Mutations in a minibinder against a tail completion protein

The binder covers a surface of the tail completion protein formed by an acidic helix face, the end of a second helix and nearby loops. It is a 65-residue minibinder that meets this surface with two helices and adjoining loops. All structures and binding effects described here come from computation, and none is measured in an experiment.

Target sequence: MKDCGYAIRKAYFDKINANSYELSVYDTIAPDGSEPPFLLISSQTSVENSDKTSYNFDVSIQFDIVYRTFKSGEVGQKSVDEWANDLLEIIGTAPADYPNASPDFKIVTRNMASNQATFDYVEETYIFRRVIIVNHFVTQIL

Starting binder sequence: NPPSDFDFDKLSDYQQRKLRRIIRKIIEDGGMDGLTESERFFLAKFQEEHNLTLEEVMEIVLENQ

Folding the sequences together gives this model.
Amino acid sequence: MKDCGYAIRKAYFDKINANSYELSVYDTIAPDGSEPPFLLISSQTSVENSDKTSYNFDVSIQFDIVYRTFKSGEVGQKSVDEWANDLLEIIGTAPADYPNASPDFKIVTRNMASNQATFDYVEETYIFRRVIIVNHFVTQIL
Amino acid sequence: NPPSDFDFDKLSDYQQRKLRRIIRKIIEDGGMDGLTESERFFLAKFQEEHNLTLEEVMEIVLENQ
């Protein structure tokens, strides 16, 4: 049994960067001193149906777009909306758009679980976040 | 690097569509002032990744419409 969460995060990281996605992409946390805007990719994995013939996993991938700005809330929200739409276009919807987790894993199916925008005003700046969660049913290729 | 060897067809569909949209907007507006933050960020990243000037990007896109 291999680590599915890392494999799926790396598959998305590679696909997003291969498309010249305009934001810096980080795995789980941004390095110290990183300035928004950026995209964070994180995961949570559970073993769903690891029986005698296969290892199967539910993998939740979270995409977190973070933007900090002194600009008005309307301008900041528009920028985050555009970055979110660009990300969704890269991720796609069809099975042909699934990121490549070969040779160790195959995404059998996925669905969008949520797409939520939040906004906060901290230390005289606006902080916008867009959190997109995609659930995956994944099988390990033995 | 000169754009003559750049292979536009190797770009993803997303990259091709976004570049065409951005370059058409620059031409129609006569400059970059009308680009959104997303469009400016994308163009800057694309230029850096491929070591291309704006003029070179425009030439590549216009040759491959």
């Amino acid at each position: 049994m291999k680590d599915c969460g890392y494999a799926i995060r790396k598959a998305y990281f590679d696909k997003i960067n291969a498309n010249s996605y305009e934001l810096s992409v980080y795995d789980t946390i941004a390095p110290d001193g990183s300035e928004p805007p950026f995209l964070l990719i994180s995961s949570q994995t559970s073993v769903e149906n690891s029986d005698k013939t296969s290892y199967n996993f539910d993998v939740s991938i979270q995409f977190d777009i973070v933007y900090r700005t002194f600009k008005s809330g309307e301008v900041g929200q528009k920028s985050v909306d555009e970055w979110a739409n660009d990300l969704l276009e890269i991720i796609g919807t069809a099975p042909a758009d699934y990121p490549n987790a070969s040779p160790d894993f195959k995404i059998v199916t996925r669905n969008m679980a949520s797409n939520q925008a939040t906004f906060d005003y901290v230390e005289e700046t606006y902080i916008f976040r867009r959190v997109i969660i995609v659930n995956h049913f994944v099988t390990q290729i033995l | 690097n000169p754009p003559s060897d750049f292979d536009f067809d190797k770009l993803s569909d997303y990259q091709q569509r976004k570049l065409r949209r951005i370059i058409r907007k620059i031409i129609e507006d006569g400059g970059m002032d009308g680009l959104t933050e997303s469009e400016r960020f994308f163009l800057a990243k694309f230029q850096e990744e491929h070591n291309l000037t704006l003029e070179e990007v425009m030439e590549i896109v216009l040759e491959n419409q």

On the target, the acidic helix carries E82, W83, D86, E89 and I90. Alongside it runs the stretch from N17 to L23, with P37, Y67 and K71 also within the binder's reach. Mutations are always in the binder, and each mutant is compared with the parent sequence, meaning the best design up to that point.

The first mutant is Y14E+E49K. Y14, in the binder's first helix, packs against target D86, E89 and I90 and hydrogen-bonds to E22, while E49, in the second helix, hydrogen-bonds to target S20. Predicted binding is greatly reduced, and no reliable bound structure emerges. A glutamate among the target's carboxylates is plausibly repelled, although E49K may also contribute.

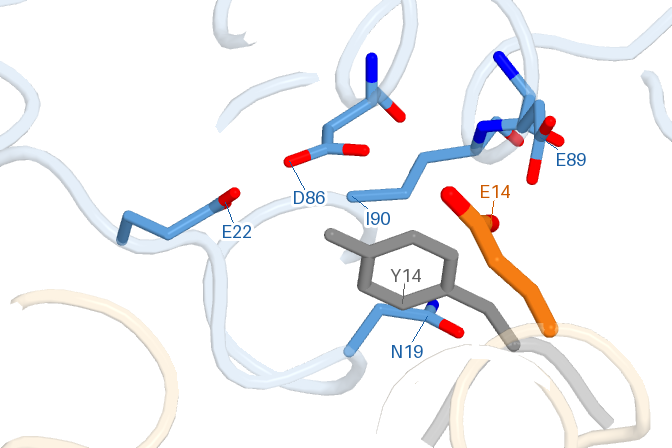
Y14E beside target E22, D86, E89 and I90, with the old side chain in gray, the new one in orange and target residues in blue. Each close-up shows one of several predicted models, with close polar atoms joined by dashes; the text counts only contacts that most of the models share.

K18M+E37A replaces two charged residues. K18 forms salt bridges with target E22 and D86; E37 forms one with target K71, hydrogen-bonds to Y67 and S79, and lies against W83. Predicted affinity is far lower, and the binder cannot be placed with confidence. Neither new side chain can pair with a charge, which probably explains the loss.

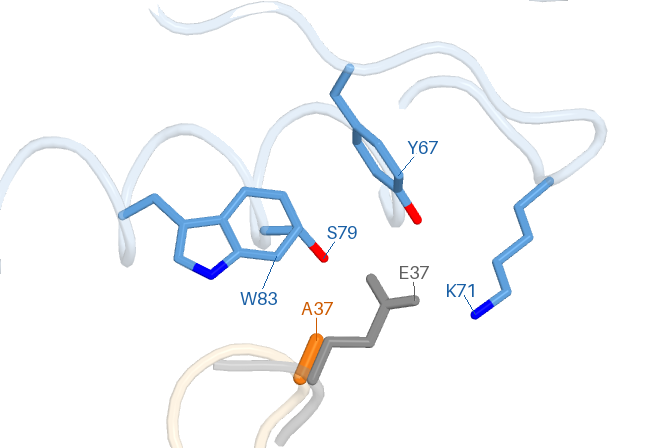
E37A near target Y67, K71, S79 and W83, with the mutant overlaid on the parent's pose.

Y14L+K45Q exchanges the ring over target D86, E89 and I90 for leucine, and alters a lysine that rests on target Y21 and E22 and hydrogen-bonds to the Y21 backbone. The pair is predicted to diminish binding sharply, leaving the pose uncertain. Leucine may cover the helix less well than a flat ring, or glutamine may lack the lysine's reach.

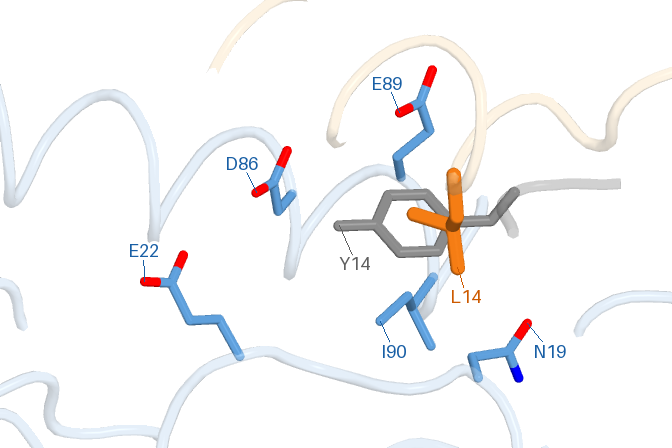
Y14L beside target E22, D86, E89 and I90.

F42T+K45Y changes the same lysine together with F42, which lies across target S20 and E22. Predicted binding is reduced, again without a dependable pose. Threonine offers much less packing surface, and tyrosine may be too bulky beside the target loop.

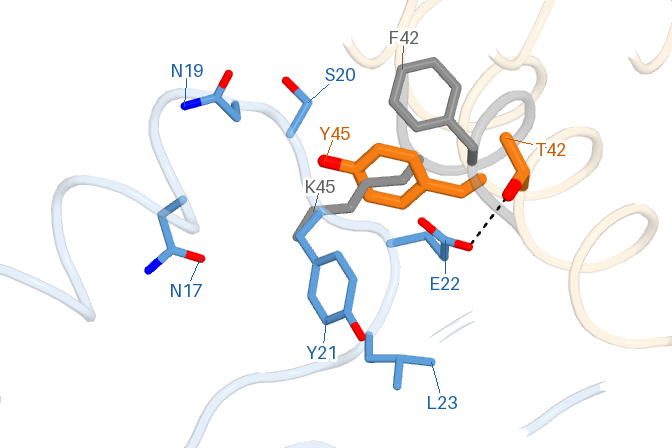
K45Y and F42T along target residues N19 to L23.

Y14F+Q47R removes the hydroxyl that bonds to target E22 and replaces a second-helix glutamine with no lasting target contact. Predicted binding is greatly improved, and this mutant becomes the parent sequence. F14 keeps the packing on target D86, E89 and I90, and binder K18 now also packs against D86, so the ring appears to matter more than its hydroxyl. R47 makes no stable contact, though its charge may suit the acidic surface. The contribution of each mutation is unresolved.

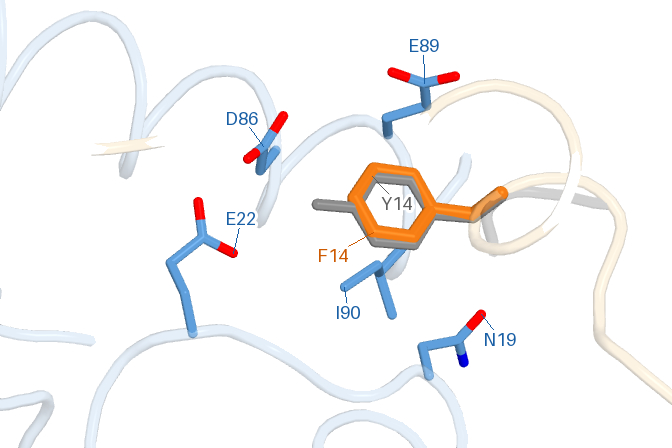
Y14F next to target E22, D86, E89 and I90.

In R17A+T36D, the affected residues are R17, salt-bridged to target E89, and the loop residue T36, which touches and hydrogen-bonds to target E82. Predicted affinity is much lower. A17 loses hold of the target, and D36 puts a negative charge beside E82. Lost attraction and added repulsion are both likely causes.

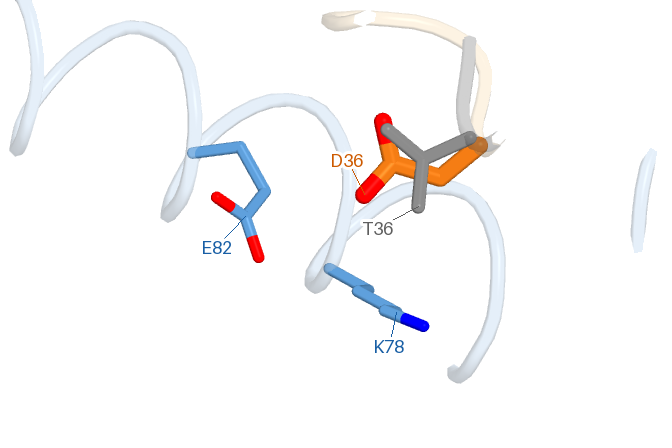
T36D with target K78 and E82.

E48R+E49Q alters neighbors in the second helix: E48 has no persistent target contact, and E49 packs against and hydrogen-bonds to target S20. The change is predicted to boost binding, and both mutations are carried forward. Q49 retains the S20 contacts and adds a hydrogen bond to the target N17 backbone, while binder F46 settles against S20. Unlike a carboxylate, an amide can donate a hydrogen bond to a backbone carbonyl. R48 makes no steady contact but may help through overall charge.

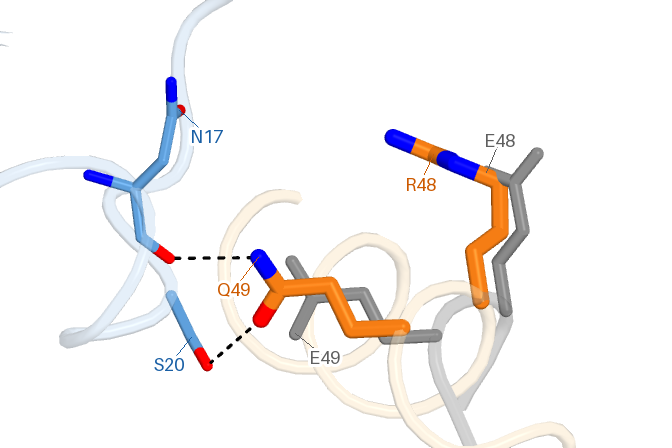
E49Q and E48R near target N17 and S20.

E37M+Q49Y replaces that glutamine at target N17 and S20, along with the glutamate held by target Y67, K71 and S79. Predicted binding is strongly reduced. M37 packs against Y67 and W83 without any polar bonds, Y49 disengages, and binder F42, K45 and F46 lose some packing on the target loop. Hydrophobic bulk seems a poor substitute for these polar contacts.

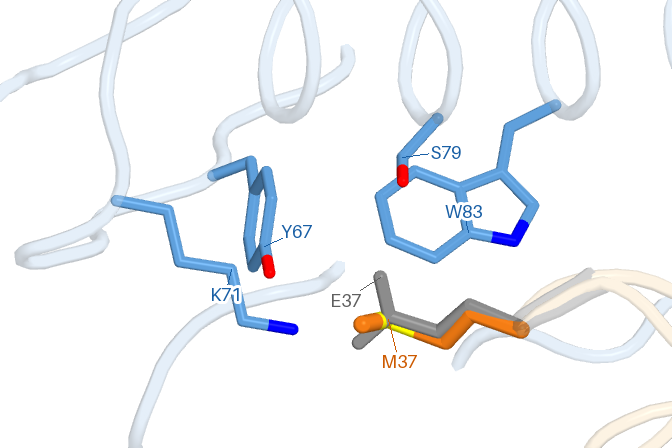
E37M among target Y67, K71, S79 and W83.

E37Q+F46H neutralizes the partner of target K71 and changes the ring resting on target S20. Predicted affinity is again far lower. Q37 keeps the contacts with Y67, S79 and W83 but lacks the salt bridge, and H46 only grazes S20. This suggests that the charge at position 37 matters, although weaker packing at 46 could share responsibility.

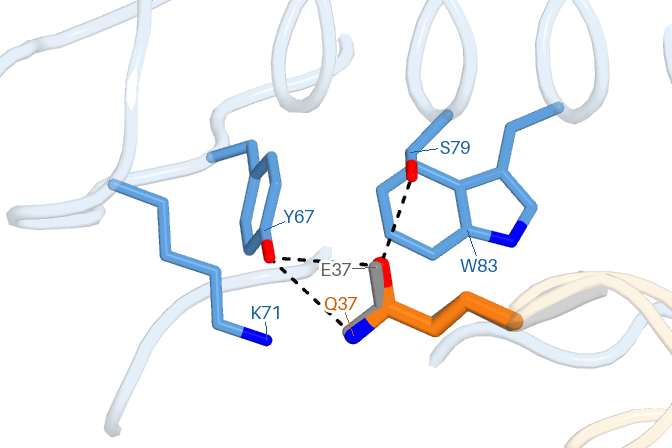
E37Q with target Y67, K71, S79 and W83.

F41Y+F42S concerns the middle of the second helix, where F41 contacts target E22, L23, P37 and W83, and F42 covers S20 and E22. A large drop in binding is predicted. Y41 keeps its contacts except L23, S42 no longer reaches S20, and binder Q15 loses contact with target A18 and N19. As with threonine, a small residue at 42 probably leaves the loop poorly covered; the added hydroxyl at 41 may also cost something.

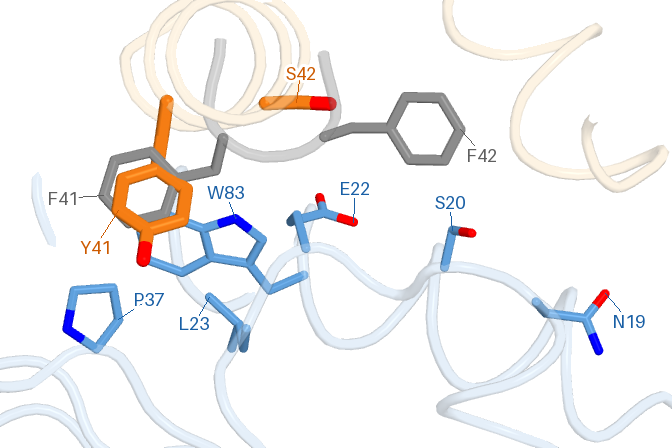
F41Y and F42S facing target S20, E22, L23, P37 and W83.

F46M+Q49M puts methionine at two positions that pack on target S20, with Q49 also hydrogen-bonding to S20 and the N17 backbone. Predicted binding is greatly reduced. M46 makes only marginal contact, and M49 packs on S20 but forms no hydrogen bonds. A new salt bridge from binder R21 to target E89 apparently fails to compensate.

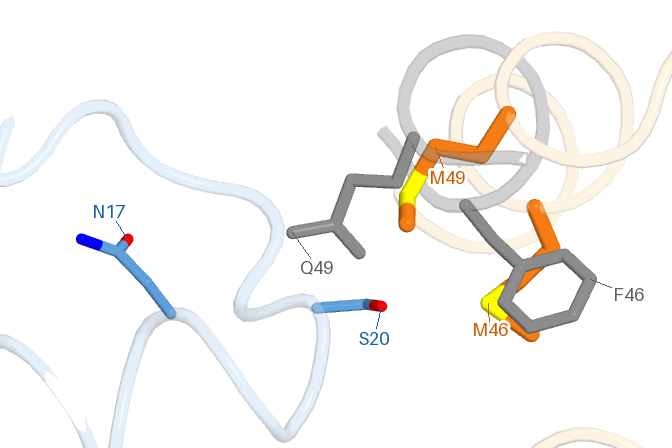
Q49M and F46M beside target N17 and S20.

Q15F+F41M replaces the ring over target E22, L23, P37 and W83, together with a first-helix glutamine that packs on target N19 and hydrogen-bonds to S20 and the A18 backbone. Predicted affinity is much lower. F15 merely packs on S20, M41 touches only W83, and binder S38 loses its bond to target D86. Either the missing hydrogen bonds or the reduced packing could be responsible.

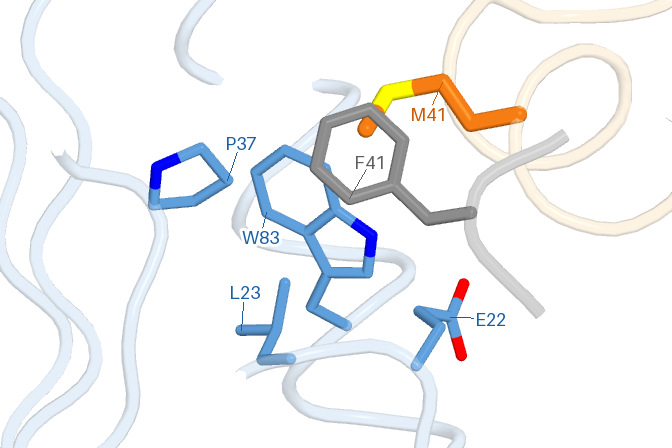
F41M near target E22, L23, P37 and W83.

K18H+S38L changes the residues that link target E22 and D86, K18 through salt bridges and S38 through hydrogen bonds. Together they are predicted to diminish binding severely. H18 hardly reaches either carboxylate, L38 packs on target E22, E82 and W83 without bonding, and binder T36 loses E82. The acidic pair is probably left short of polar partners.

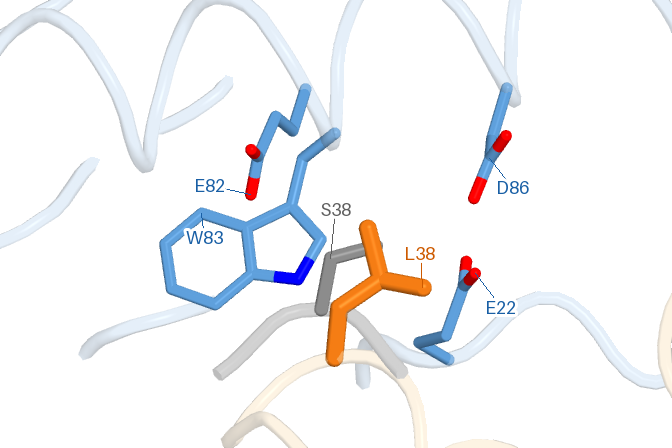
S38L among target E22, E82, W83 and D86.

D33Q+F41M combines the replacement of the ring at target E22, L23, P37 and W83 with a change to a loop aspartate that has no steady contact. Predicted binding is improved, and the mutant becomes the parent sequence. M41 packs on E22 and W83 alone and Q33 remains unengaged, so the contacts do not explain the gain; removing a negative charge may help. Since methionine is tolerated here, Q15F is the likelier cause of the earlier loss.

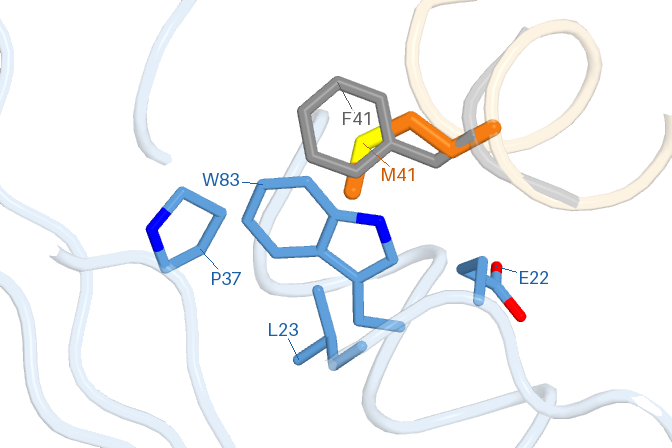
F41M with target E22, L23, P37 and W83.

Q15R+S38M alters the glutamine at target A18, N19 and S20 and the serine bonded to target E22 and D86. Predicted affinity is far lower. R15 preserves the glutamine's contacts, whereas M38 trades hydrogen bonds for packing, and binder T36 again loses target E82. The resemblance to S38L suggests that a large nonpolar residue fits poorly here.

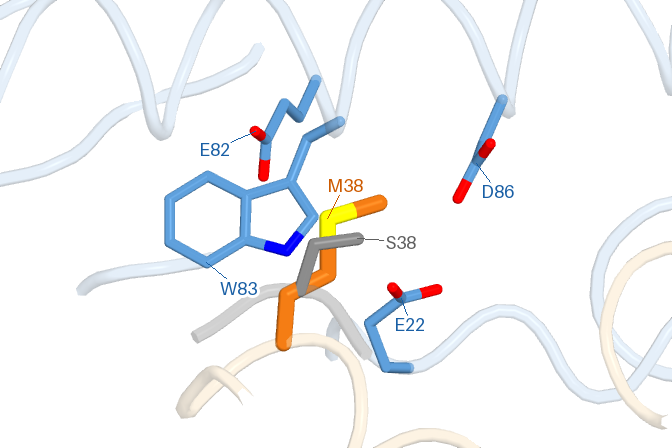
S38M among target E22, E82, W83 and D86.

Q15G+E37R removes the side chain at target A18, N19 and S20 and reverses the charge paired with target K71. Predicted binding is reduced. G15 only brushes N19, while R37 contacts Y67 and W83 but brings a positive charge close to K71. Repulsion and lost hydrogen bonds are plausible causes, and glycine may also loosen the helix.

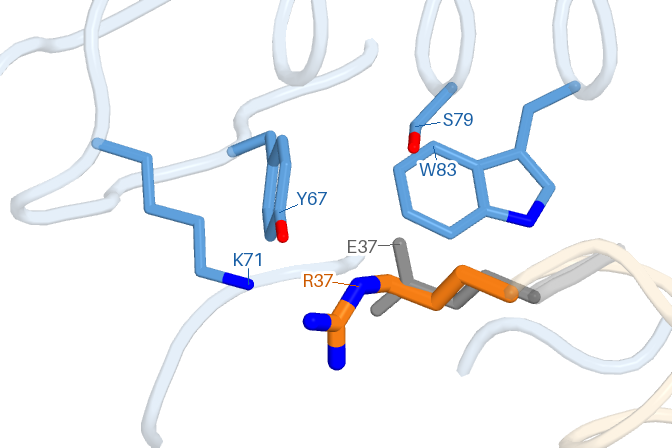
E37R near target Y67, K71, S79 and W83.

The best design overall carries Y14F+D33Q+F41M+Q47R+E48R+E49Q. Its predicted binding is greatly improved over the starting sequence, and its interface is modelled with confidence.

Final binder sequence: NPPSDFDFDKLSDFQQRKLRRIIRKIIEDGGMQGLTESERMFLAKFRRQHNLTLEEVMEIVLENQ

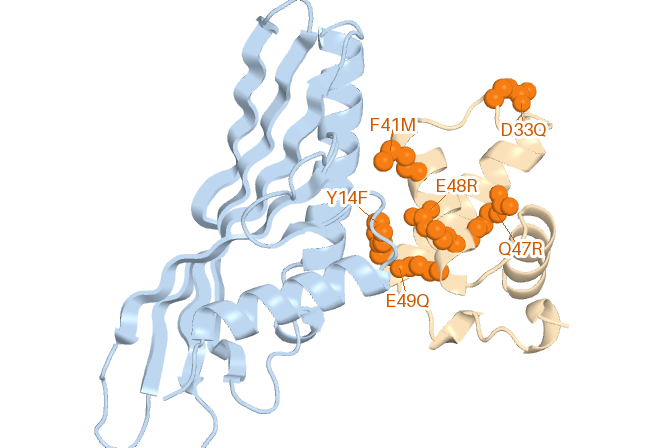
The final complex, with the target in pale blue, the binder in pale orange and side chains that differ from the start as orange spheres.

Because every mutant pairs two mutations, preferences at single positions remain inferences. Against the target's acidic helix, the predictions favor an aromatic ring at binder position 14, positive residues at 17 and 18 for target E89, E22 and D86, and small hydroxyl-bearing residues at 36 and 38. Position 37 suits glutamate, which pairs with target K71 while bonding to Y67 and S79. Position 41 accepts phenylalanine or methionine against target W83. Along target N17 to E22, the favored binder residues are glutamine at 15 and 49, phenylalanine at 42 and 46, and lysine at 45.

A more positive charge at the binder's edges also accompanies each predicted gain. The predictions argue against acidic residues at 14 or 36, loss of the negative charge at 37, bulk at 38, small residues at 42, and hydrophobic replacements for the glutamines that bond to the target backbone.